# Substitutions in a minibinder against Ubiquitin-related modifier 1 homolog

The target was Ubiquitin-related modifier 1 homolog from Heterotrichida.

Target sequence: MIQVFVDFSGGLEDLFGRQKELQLNIEEMSLRQLVFHLKDKHLQMKPELFVTGDGLRPGIIVLVNDTDWELIGKDLYQVQGQDRISFISTLHGG

Starting binder sequence: SREARERRLRRFWRRYLLRRLRRRAGLPPVEEEPDFLSMADLERLVDEQVKDPEERRRVVKDAAEEAAEEFRREQ

Predicted complex (target, then binder):
């Protein structure tokens, strides 16, 4: 088990019951697996605004320890203990 | 398209990050973002300018949040 910290902004926190920050104890997994873990265990509504098809909804910015996930392998990045993962969305009212 | 929207969002992010870096350096804002600066280039510039990890977090994350907000308003 590893401990990680997840935060949400840009409207995503509404999908997680106004939980802006989560502290998780999880098995070792990739960022892709973490996205689906969050969808399956913590997401409370409108899953199409967080995941689409086979992954994270396009248009969500992902930071791992304040680094753009595209620079470290995106959904293939292996999550490390004490990682801070931020999801920042451009959700629209509509 | 989703690809076009994502490229546009990431362009806003690079723009806001560059604005923050210039402001921190005391430089005037630019009206047009250079097309050849990548996110990797900008994160390298962040690392050169900002040594404190907590300050780095604020610079990068706040720029991303500003970009997302502006992108939402322009949709």

All structures and binding outcomes described here came from computational prediction rather than measurement.

## Trial 1: F71Y

Introducing F71Y into the binder left its predicted affinity about the same. On the binder's third helix, F71 had rested against the target's loop residue T90, and tyrosine did likewise. The added hydroxyl found no partner on the target, and the starting design remained the baseline.

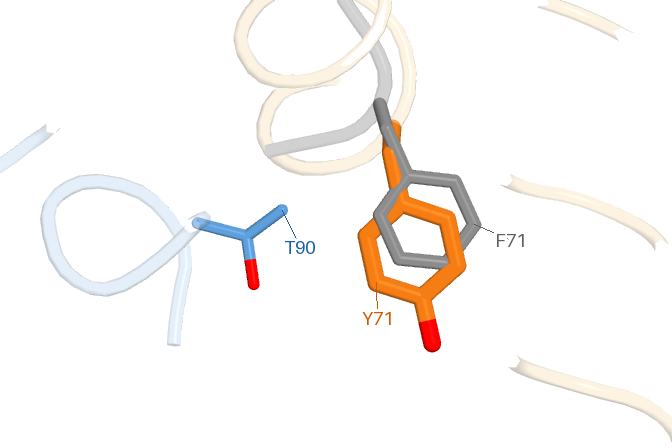
F71Y beside target T90, with the old side chain in gray, the new one in orange and target residues in blue. In every panel, a dashed line is a polar contact in that particular model; the text counts only contacts that most of the models share.

## Trial 2: R57E

With R57E, the result was a steep decline in predicted binding. Binder R57, on the third helix, had formed a salt bridge with target D7 and lain against D66 and R84. The variant could not be placed confidently on the target, so its contacts were unknown, but a negative charge near these aspartates probably turned attraction into repulsion. Arginine was retained.

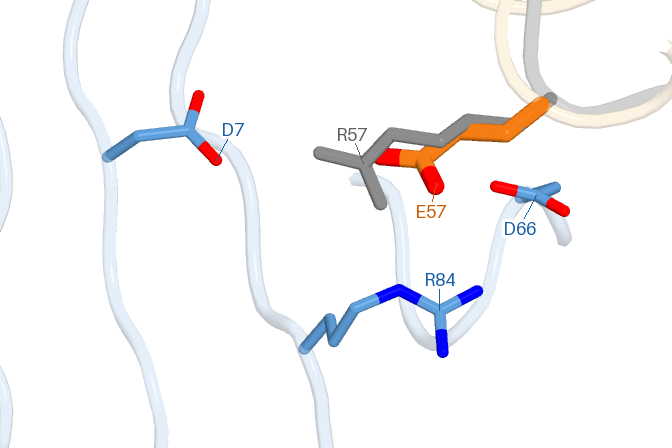
R57E with target residues D7, D66 and R84.

## Trial 3: A64G

For variant A64G, predicted affinity was far lower than for the baseline. The methyl group of A64, on the binder's third helix, had sat against target I61, a hydrophobic strand residue. No reliable bound arrangement emerged with glycine. Removing the methyl may have left a gap, and glycine also tends to destabilize helices. Alanine stayed.

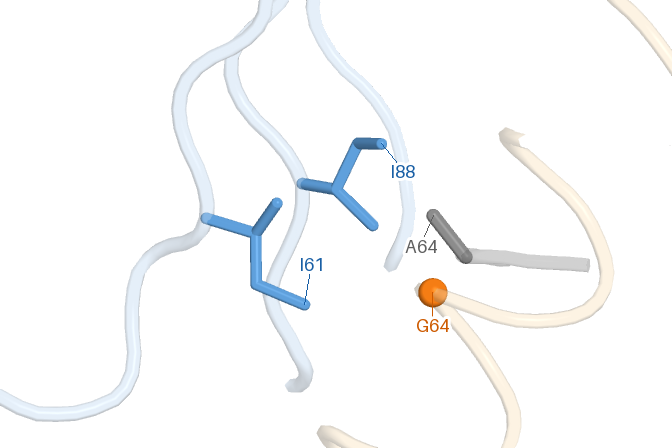
A64G with target residues I61 and I88.

## Trial 4: A68V

Introducing A68V into the binder greatly raised its predicted affinity. On the third helix, A68 had reached only target T90, whereas valine also met the strand residues I61, I88 and S89. Binder L9 and F71 lost contact with T90, but the larger, branched side chain apparently more than compensated by covering hydrophobic surface that alanine had left open. This variant became the baseline.

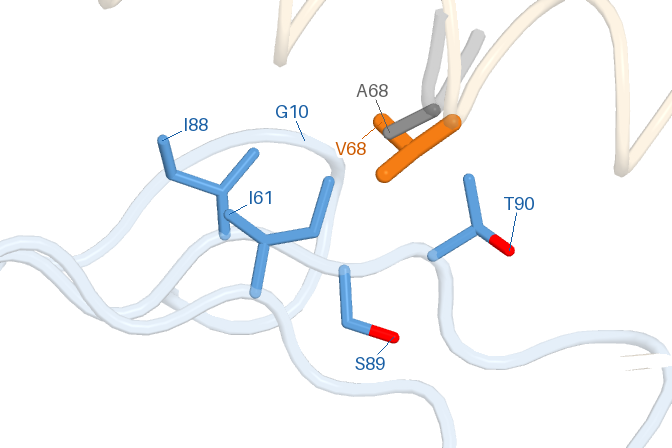
A68V with target residues G10, I61, I88, S89 and T90.

## Trial 5: K61N

The substitution K61N brought a large drop in predicted binding. Binder K61, on the third helix, had paired its charged tip with target D7 while lying against L63 and I88. The variant had no dependable docked structure. Asparagine is shorter and neutral, so it probably could supply neither the salt bridge nor the same nonpolar contact. The baseline kept lysine.

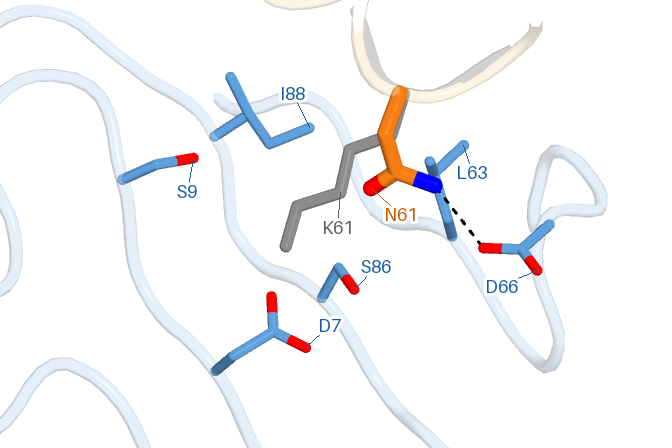
K61N with target residues D7, S9, L63, D66, S86 and I88.

## Trial 6: E43H

Variant E43H had a much higher predicted affinity than the baseline. On the binder's second helix, E43 had touched target T67 and L71 and hydrogen-bonded to the backbone of D68. Histidine preserved these interactions and added a hydrogen bond to the backbone of target D66.

Nearby, binder R56 exchanged its backbone hydrogen bond with D66 for a salt bridge, and binder R57 reached target N65. Less favorably, binder M39 drew away from target D68, and binder D47 came close to the similarly charged D66. The gain plausibly came from removing a negative charge beside an acidic loop while improving hydrogen bonding to it. E43H joined A68V in the baseline.

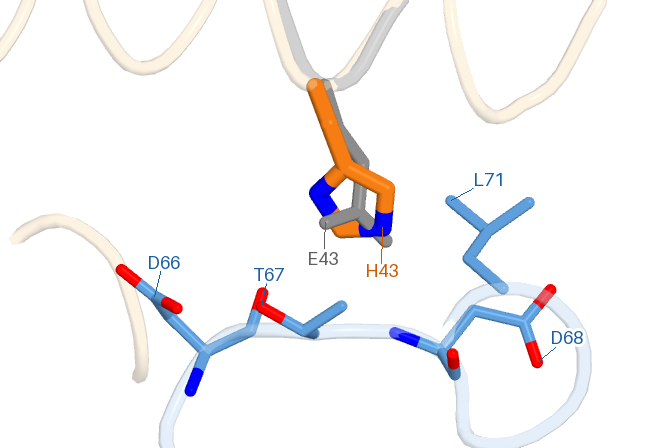
E43H with target residues D66, T67, D68 and L71.

## Trial 7: R57M

Introducing R57M into the binder lowered its predicted affinity. Methionine still lay against target N65 and D66, but gave up arginine's salt bridge with D7, its hydrogen bond to S86 and its contact with R84. Other contacts shifted, with gains on the binder's second and third helices and losses on the first. Together with the larger drop for glutamate, this suggested that positive charge mattered here, even with target R84 nearby. The substitution was not kept.

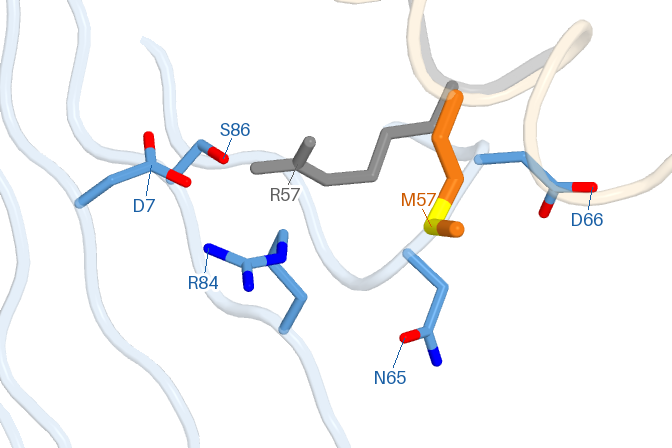
R57M with target residues D7, N65, D66, R84 and S86.

## Trial 8: R10N

With R10N came a sharp decline in predicted binding. From the binder's first helix, R10 had formed salt bridges with target D68 and E70, whereas asparagine made no lasting contact. Binder W13 gained a hydrogen bond to D68 but no longer packed against it or target L63, and binder L9 left target I61. The long, charged arginine seemed to anchor this helix, and it was retained.

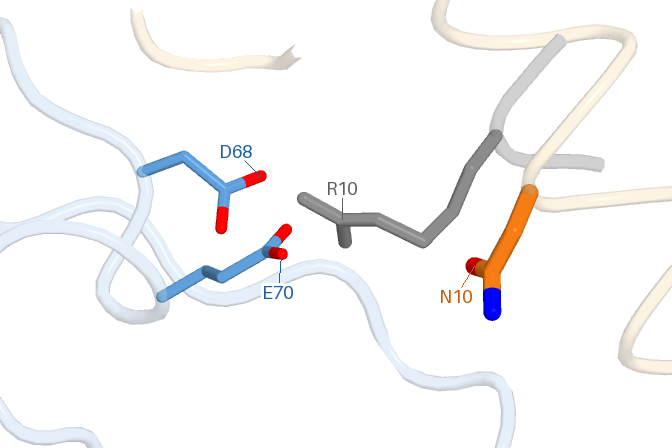
R10N with target residues D68 and E70.

## Trial 9: A64S

For variant A64S, computed affinity fell far below the baseline. Serine lost alanine's contact with target I61 and only grazed L63 and I88, while binder R2 slipped away from target P58. A hydroxyl was probably a poor match for this hydrophobic surface. As with glycine, weaker helix formation may also have contributed. The baseline was unchanged.

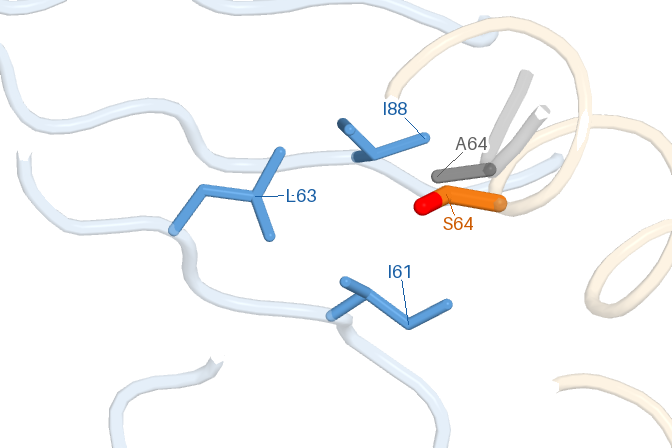
A64S with target residues I61, L63 and I88.

## Trial 10: R2Y

Introducing R2Y into the binder kept its predicted affinity near the baseline. At the start of the first helix, R2 had leaned on target P58. Tyrosine held that contact and also touched the target's R57, while binder R5 and E6 reached target G93 and G59, respectively. These additions at the edge of the interface brought no clear benefit, and the substitution was not adopted.

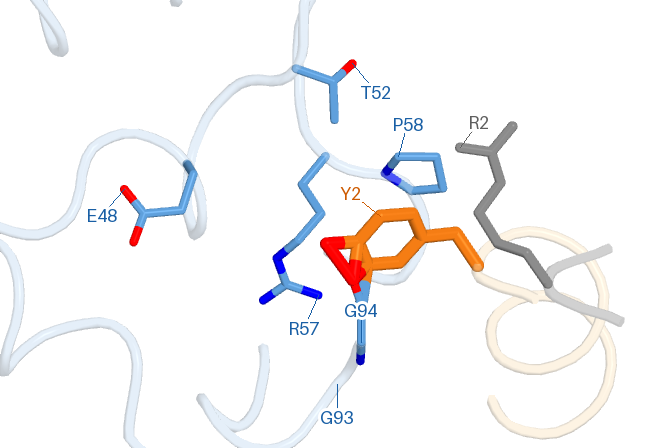
R2Y with target residues E48, T52, R57, P58, G93 and G94.

## Trial 11: M39R

The substitution M39R produced a large decline in predicted binding. On the binder's second helix, M39 had only brushed target D68 and L71. Arginine settled against L71 and formed salt bridges with D68 and E70, but binder H43 lost its hydrogen bond to the D68 backbone.

The contacts did not readily explain so large a drop. One possibility was that the new arginine competed with binder R10, which already engaged the same acidic residues. Methionine stayed.

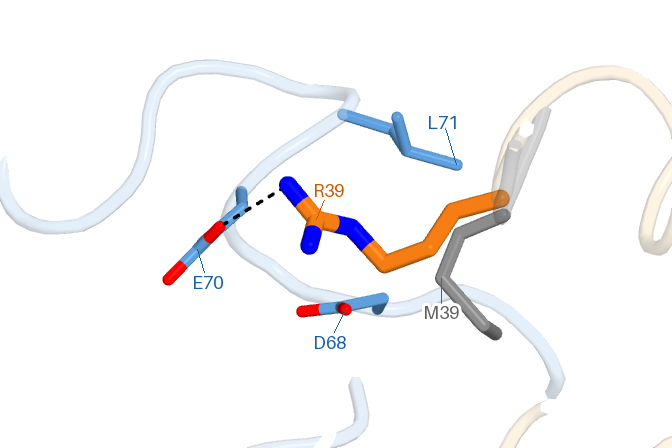
M39R with target residues D68, E70 and L71.

## Trial 12: R2G

Variant R2G was similar to the baseline in predicted affinity. Glycine made only faint contact with target P58, while binder E6 gained contact with target G59 and binder R5 approached the target's positively charged R57. With arginine, tyrosine and glycine all faring alike, the side chain at binder position 2 appeared to contribute little. The baseline was left as it was.

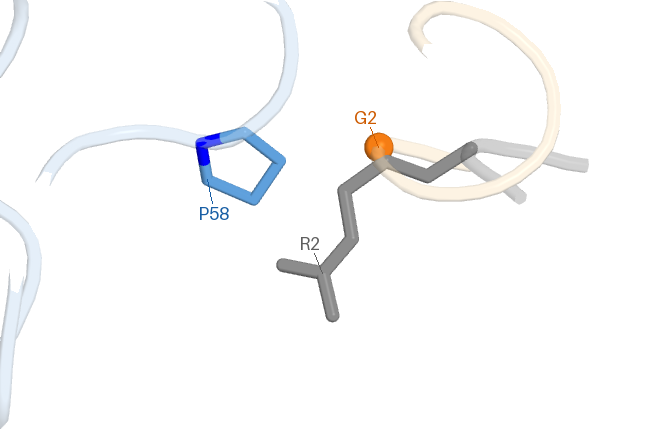
R2G with target residue P58.

## Trial 13: E6K

Introducing E6K into the binder made little difference to its predicted affinity. On the first helix, E6 had rested against target P58. Lysine instead formed a salt bridge with target E70, but also came near the positive charge of target K74. Attraction and repulsion may have roughly cancelled, and the substitution was not carried forward.

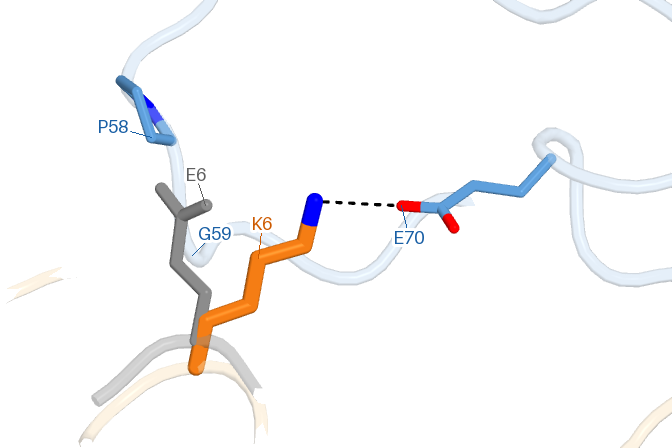
E6K with target residues P58, G59 and E70.

## Trial 14: H43Q

With H43Q, there was no clear shift in predicted binding. Glutamine reproduced histidine's hydrogen bonds to the backbone of target D66 and D68 and its contacts with T67 and L71, and binder M39 regained contact with D68. The ring therefore seemed dispensable. Unlike the original glutamate, histidine and glutamine can both donate hydrogen bonds without bringing negative charge to this loop. Histidine remained in the baseline.

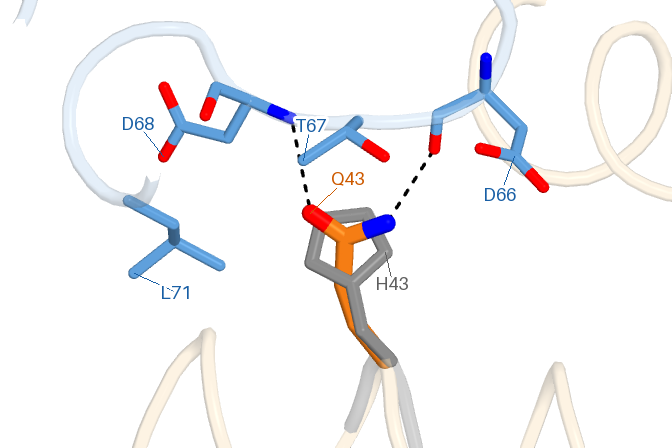
H43Q with target residues D66, T67, D68 and L71.

## Trial 15: K61R

For variant K61R, predicted affinity was much lower than for the baseline. Arginine kept the salt bridge with target D7, hydrogen-bonded to S86 and touched I88, but lost lysine's contact with L63. Binder H43 also lost its hydrogen bond to the backbone of target D66, and binder R56 stopped packing against that residue.

New salt bridges, from binder E6 to target K74 and from binder R57 to target D66, did not compensate. Charge alone was apparently insufficient, perhaps because arginine's broader tip shifted the fit. Lysine was retained.

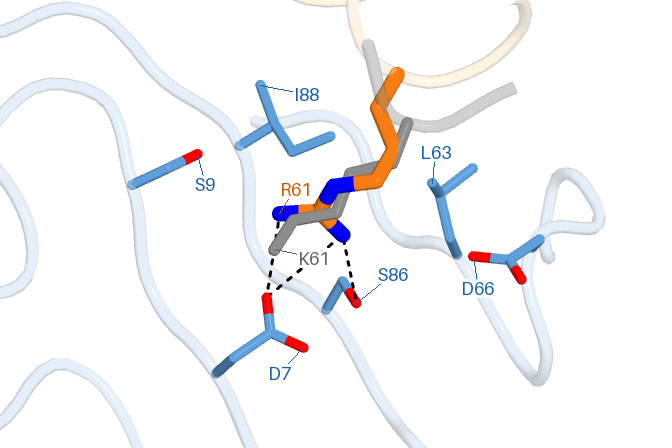
K61R with target residues D7, S9, L63, D66, S86 and I88.

## Trial 16: K61S

Introducing K61S into the binder greatly lowered its predicted affinity. Serine lost the salt bridge with target D7 and scarcely reached L63 and I88, while binder R56 lost its packing and salt bridge with target D66. Taken with asparagine and arginine, this suggested that the site depended on lysine's combination of charge, reach and slender shape. The baseline stood.

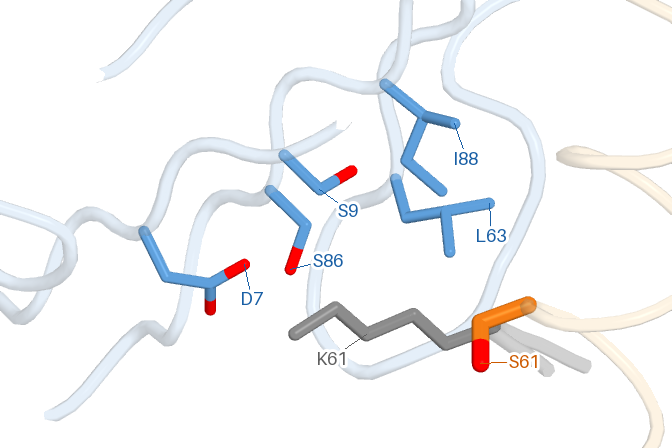
K61S with target residues D7, S9, L63, S86 and I88.

## Trial 17: A40E

The substitution A40E gave no appreciable change in predicted binding. On the binder's second helix, alanine and glutamate both rested against L71, in a helix of the target. The longer side chain gained no new partner, and its charge may have remained exposed to solvent. It was not adopted.

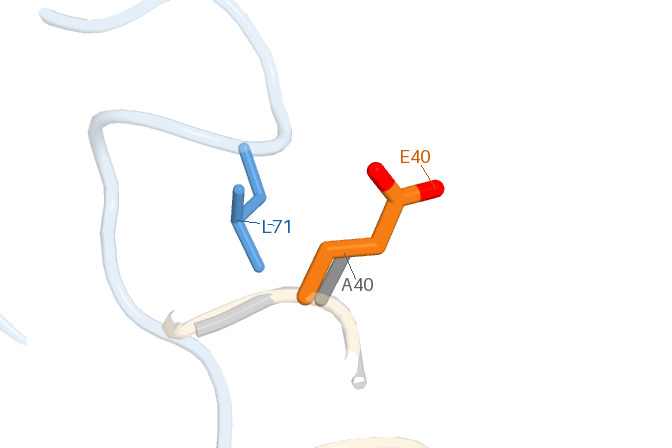
A40E with target residue L71.

## The final design

The best design carried A68V and E43H. Its predicted binding was far better than that of the starting design, and its interface was modelled with confidence.

Final binder sequence: SREARERRLRRFWRRYLLRRLRRRAGLPPVEEEPDFLSMADLHRLVDEQVKDPEERRRVVKDAAEEAVEEFRREQ

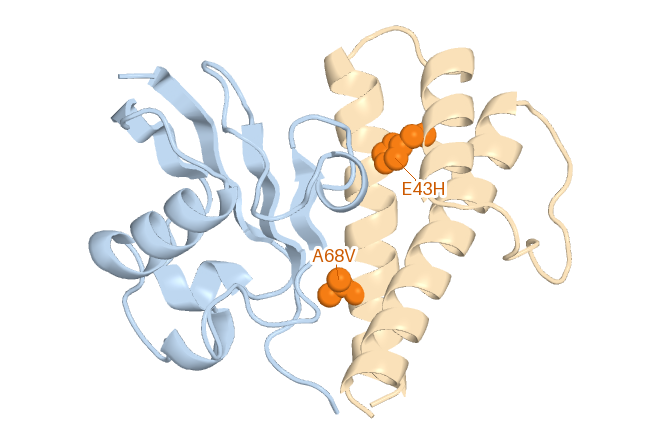
The final complex, with the target in pale blue, the binder in pale orange and the side chains changed by E43H and A68V as orange spheres.

## What this target wants from a binder

The predictions favored a close nonpolar fit to the target's strands, with alanine at binder position 64 against I61 and valine at position 68 against I88, S89 and T90. Binder L9, W13 and V60 also covered target I61 or L63, although they were never varied.

Around this patch, the predictions favored specific positive side chains: binder R10 facing target D68 and E70, and binder R57 and K61 facing target D7. At binder position 43, they favored a hydrogen-bond donor without negative charge, either histidine or glutamine, for the backbone of target D66 and D68. Binder positions 2, 6, 40 and 71 tolerated the substitutions tried, with no clear gain.

The predictions argued against glycine or serine at binder position 64, glutamate at 43, and removing the positive charge at 10, 57 or 61. They also disfavored arginine at 39 or 61, even though it formed salt bridges at both, so a charge pair was no guarantee of stronger predicted binding.